Ranking minibinder variants against a MarR family regulator

A phenylalanine in a loop marks this site on the target, a DNA-binding MarR family transcriptional regulator from Pseudomonadota. A 94-residue minibinder lays its first helix across that ring and the nearby target helices. Nothing here is measured in a lab: both the structures and the effects of mutations are computed.

Target: MIKDQSWLTDASPCCATAMRKASRRLTQFYDDALAYSGIRSTQYAILAELNRRPMFPPTMQELADVMVMDRSALGHNLRPLERDGLLTLRQSNSDRRRRHVVLTQKGTEKAREAEQLWRTAQNRFVALFGEPNAAELRATLLEIAYDDRLSTLKY

Starting binder: SDADLERDLRRVEETHHRLIAAYYPFRRAEIVADAAEAAGGRRFAPARRRRRAHLERQRRRFRAAERIFMRAVRKLRRRYERRGIPFDLEEVLQ

In silico complex, binder last:
């Protein structure tokens, strides 16, 4: 008989805490797989998004919206990528205040290299977690991520 | 005239920015809809239908912006041709 420690005060299950715990575990899992690329999984996700339509370089706000990141967090993630020449911020000819995030050729090559490592991690996770479970997990998480009702609450 | 060329260049740039702005709401809708489709019938079918309908609305807006952009590009291309200048869209959009 396993003895419970009844002195522990368990709060009701918190969805945000559970999500953060899962996020920390998965981030480490994918970051480890990407180690040889020299970029982290979040940086890979940014480069991959930019590489999807190179002729449609987003503004900072558009990229922040599709990545579901606040502007400060996005800027922090972009700085090392820009320093390493993987992307640039290009000013508009007609409106110098409008800047677009543009993937460089070096950034394209890095995204391609990292994709191979990412695919290995993705295949391993799906094999461990189960393909139907992984698909349902991704659908649920993305529905939450893009639910605008969660982004506008003021207290 | 040089003023006409500048006007046509600005129009291409303006419509390109509007096309990009229409693309990203469509991309967001696409991400959700694709994930729901990959999950199959494990979730509510009405939610999948609503997400598909939203995706189609965003696709139509994106394609409308694309048509406007392409008209501007064709007008600029014709102006380059009349001047004997090689047309390269990537260079124009830099």

All mutations are in the binder. Each design is made from and compared with the incumbent, the best design so far.

Design 1. Within the binder, the E13→H and Q94→S changes leave predicted affinity about the same. E13 hydrogen-bonds to the target loop at S92, N93 and S94, whereas histidine only grazes N93. Position 94, the binder's last, stays peripheral. The lost bonds appear dispensable here, and the starting binder remains the incumbent.

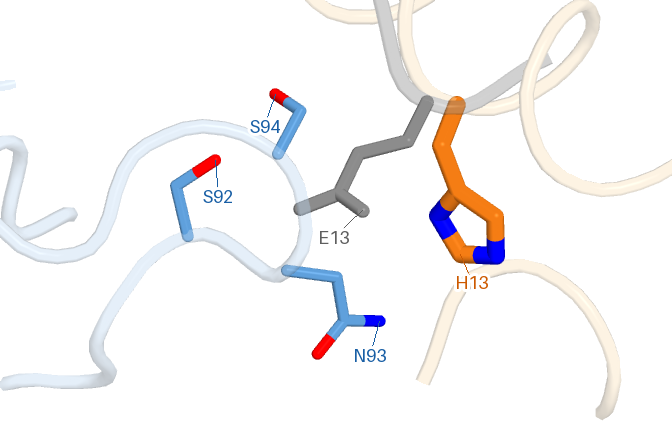
Binder E13→H, with the old side chain gray, the new one orange, and target S92, N93 and S94 blue. The close-ups each come from a single predicted structure, whose polar contacts are dashed; the text counts only contacts that most of the models share.

Design 2. Carrying E13→D and Y24→W, the binder is improved in predicted binding. Midway along helix 1, tryptophan keeps tyrosine's hydrogen bond to the target's F56 backbone and its contacts with P58, E62 and V66, and also reaches E49. The shorter D13 loosens its hold on target S92 to S94, while binder H17 gains a bond to S92. The broader ring plausibly helps, though neither mutation is tested alone. Both carry forward.

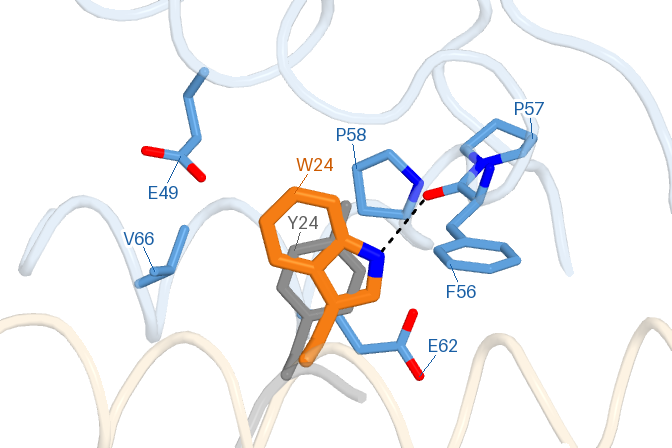
Binder Y24→W among target E49, F56, P58, E62 and V66.

Design 3. I31→T and A35→R in the binder: likely a poorer binder than the incumbent. I31, on helix 1, rests against target L142 and Y146. Threonine hydrogen-bonds to Y146 but loses L142, and arginine gives up alanine's contact with target A139 without finding a steady partner. Reduced nonpolar contact may explain the decline, and both are dropped.

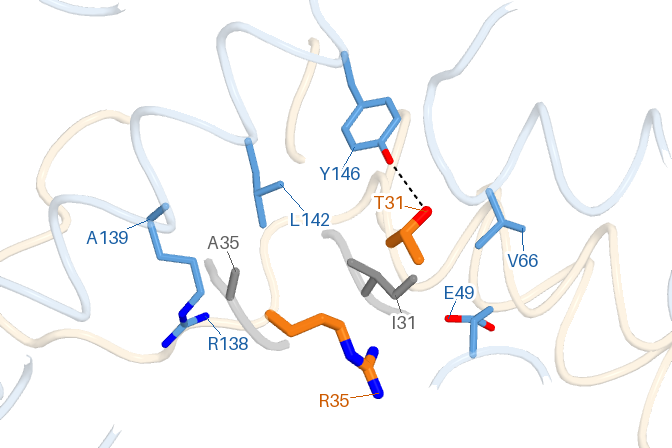
Binder I31→T and A35→R with target A139, L142 and Y146.

Design 4. Following Y23→M and L93→Y, the complex is predicted to be far less stable. Methionine still meets target R53 and F56, but without a flat aromatic face. On helix 3, tyrosine loses leucine's contact with target M55, which also parts from binder H16 and L89. Either mutation could be responsible, and neither is kept.

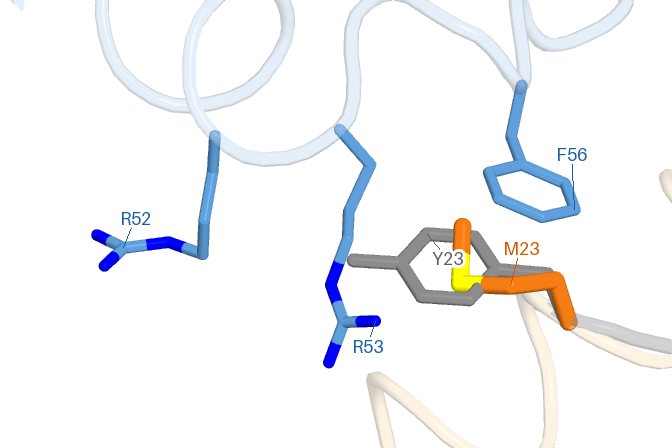
Binder Y23→M beside target R52, R53 and F56.

Design 5. Within the binder, the W24→R change greatly decreases predicted affinity. Arginine forms a salt bridge with target D65 and still touches E62, but abandons E49, P58, V66 and the F56 backbone. Despite the surrounding acids, this spot seems to need a broad ring more than a positive charge. W24 stays.

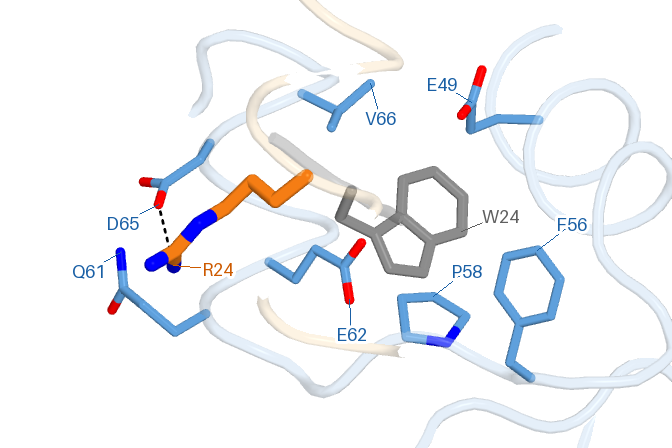
Binder W24→R among target E49, F56, P58, E62, D65 and V66.

Design 6. Carrying I20→Y and L89→V, the binder is severely impaired in predicted binding. Tyrosine keeps isoleucine's contacts with target F56, P57 and H100 and bonds to the M55 backbone, but binder H16 and H17 lose their hydrogen bonds to the target. Valine, on helix 3, falls short of target M55. The bulkier tyrosine may disturb its neighbours, although its effect is not isolated. The incumbent stands.

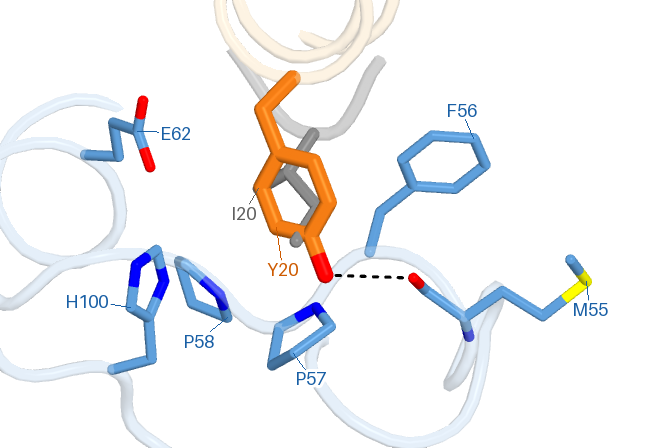
Binder I20→Y with target M55, F56, P57 and H100.

Design 7. L19→A in the binder: likely a better binder than the incumbent. Alanine still touches target F56, and binder H16 and F69 now reach that ring too. On helix 2, binder E66 gains a salt bridge with target R53. A smaller side chain apparently lets the helices close around the phenylalanine. A19 joins the incumbent.

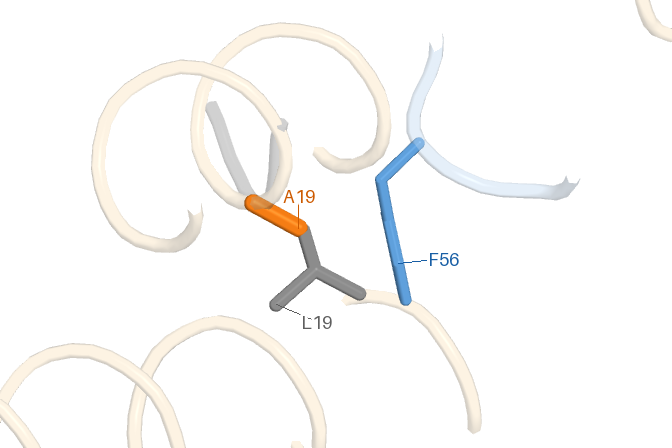
Binder L19→A next to target F56.

Design 8. Following Y23→Q and W24→Y, the modelled complex is less stable. Glutamine retains target R53 but loses F56, while tyrosine at position 24 lacks tryptophan's contact with target E49 and, here, its bond to the F56 backbone. Both losses may weaken the hold on this loop, and the pair is dropped.

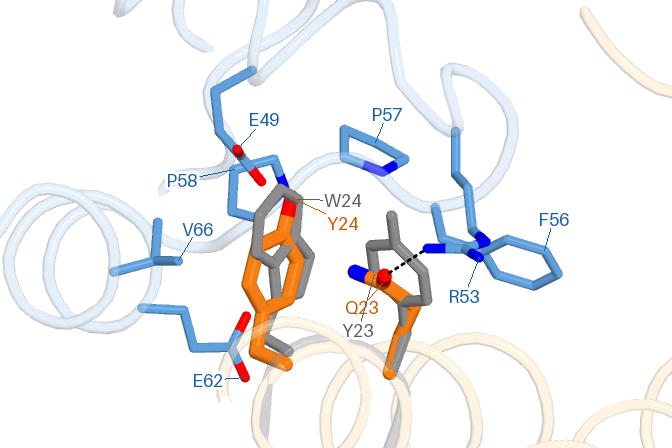
Binder Y23→Q and W24→Y with target E49, R53, F56 and P58.

Design 9. Within the binder, the A21→V and L89→A changes do not appreciably alter predicted affinity. Position 21 only skims target E62 with either side chain, and A89 lets go of target M55. That contact seems expendable, which points toward I20→Y as the trouble in design 6. Neither mutation is adopted.

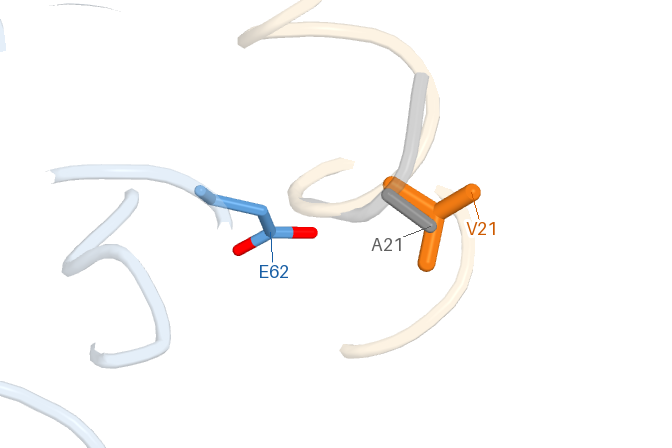
Binder A21→V near target E62.

Design 10. Carrying R51→Y, the binder is essentially unchanged in predicted binding. A salt bridge from helix 2 to target E143 gives way to a glancing contact, suggesting that this charge pair adds little. The incumbent keeps R51.

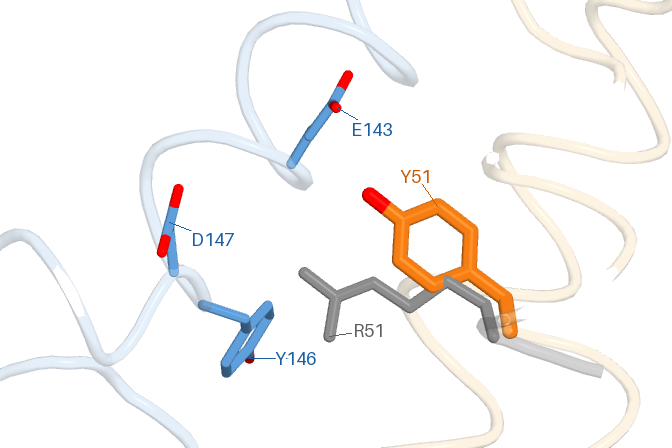
Binder R51→Y near target E143, Y146 and D147.

Design 11. A39→N in the binder: likely on par with the incumbent. At the end of helix 1, alanine hardly meets the target, whereas asparagine lies against A139 and hydrogen-bonds to E143 there. The new bond may only repay the cost of taking polar groups out of water. A39 stays.

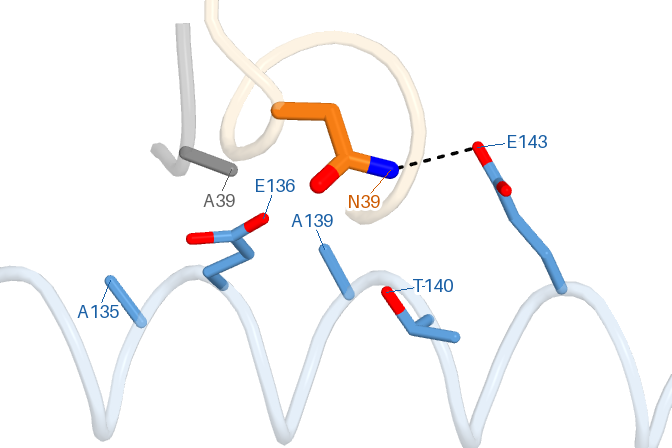
Binder A39→N with target A135, E136, A139 and E143.

Design 12. Following H17→N and A36→V, the complex is predicted to be more stable. Asparagine gives up histidine's contact with target H100 but hydrogen-bonds to S94 as well as S92, an amide being well suited to serine hydroxyls. Further along helix 1, V36 and its neighbour V32 settle against target E143. Either region could supply the gain, and both mutations carry forward.

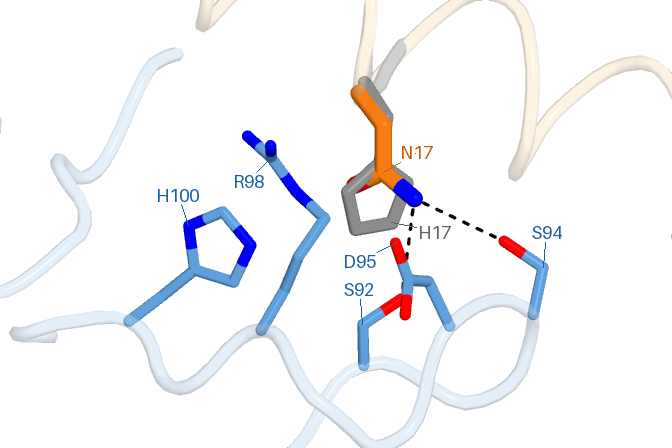
Binder H17→N with target S92, S94 and H100.

Design 13. Within the binder, the D13→N and R27→Q changes decrease predicted affinity. In this incumbent D13 hydrogen-bonds to target S94, but asparagine merely brushes N93. Glutamine trades arginine's salt bridge with target E49 for a hydrogen bond and leaves R52. Since design 1 tolerates lost bonds at position 13, the salt bridge is the likelier cost. Both are dropped.

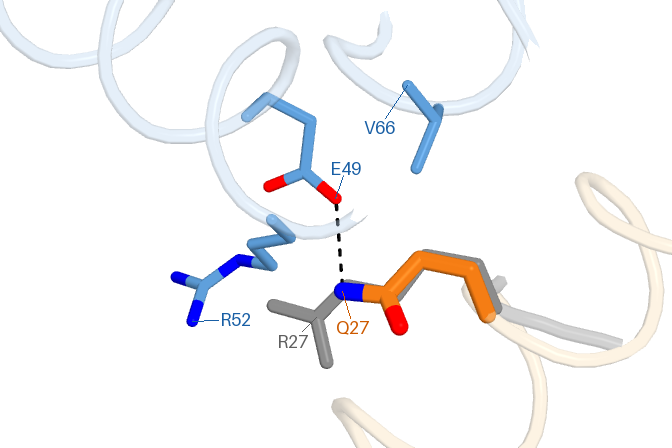
Binder R27→Q beside target E49, R52 and V66.

Design 14. Carrying A38→V, the binder is about level with the incumbent in predicted binding. Late in helix 1, alanine grazes target A135, and valine adds only a faint touch of R138. The position seems too peripheral for this extra bulk to matter, so A38 stays.

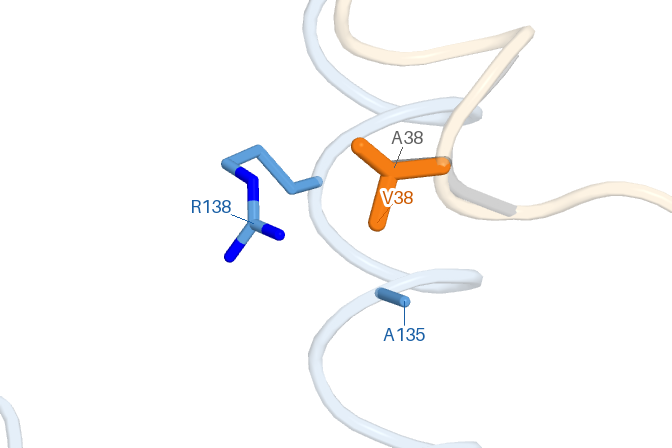
Binder A38→V near target A135 and R138.

Design 15. W24→L and R28→F in the binder: likely a far poorer binder than the incumbent. Of tryptophan's target partners, leucine retains only E62. Phenylalanine keeps target Y146 and adds D65 and V66, but forfeits arginine's salt bridge with D148. The result fits the other replacements of W24, though R28→F may share the blame. Neither is kept.

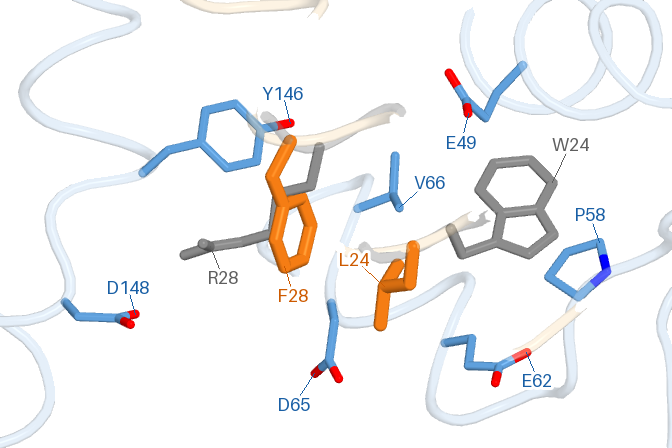
Binder W24→L and R28→F with target E62, D65, V66, Y146 and D148.

The best overall is design 12, which carries E13→D, H17→N, L19→A, Y24→W and A36→V. It is predicted to bind far better than the starting binder, with a confidently modelled interface.

Final binder: SDADLERDLRRVDETHNRAIAAYWPFRRAEIVADAVEAAGGRRFAPARRRRRAHLERQRRRFRAAERIFMRAVRKLRRRYERRGIPFDLEEVLQ

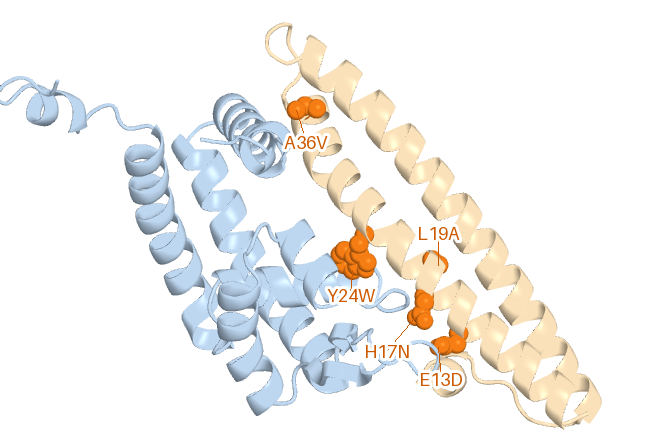
The final complex, with the target pale blue, the binder pale orange and side chains that differ from the start as orange spheres.

Against this target, the predictions favor a binder that encloses the target's F56, with a small A19 making room among H16, I20, Y23, F62 and F69. They also favor tryptophan at binder position 24, spanning target E49, P58, E62 and V66 while bonding to the F56 backbone.

With less certainty, because the mutations come in pairs, they favor an amide at binder position 17 for target S92 and S94, arginines at 27 and 28 for target E49 and D148, and branched nonpolar side chains at 31 and 36 along the target helix bearing L142, E143 and Y146.

The predictions argue against replacing the binder's W24, and probably against enlarging I20 or removing the ring of Y23. The mutations tried at binder positions 21, 38, 39, 51 and 94 make little computed difference.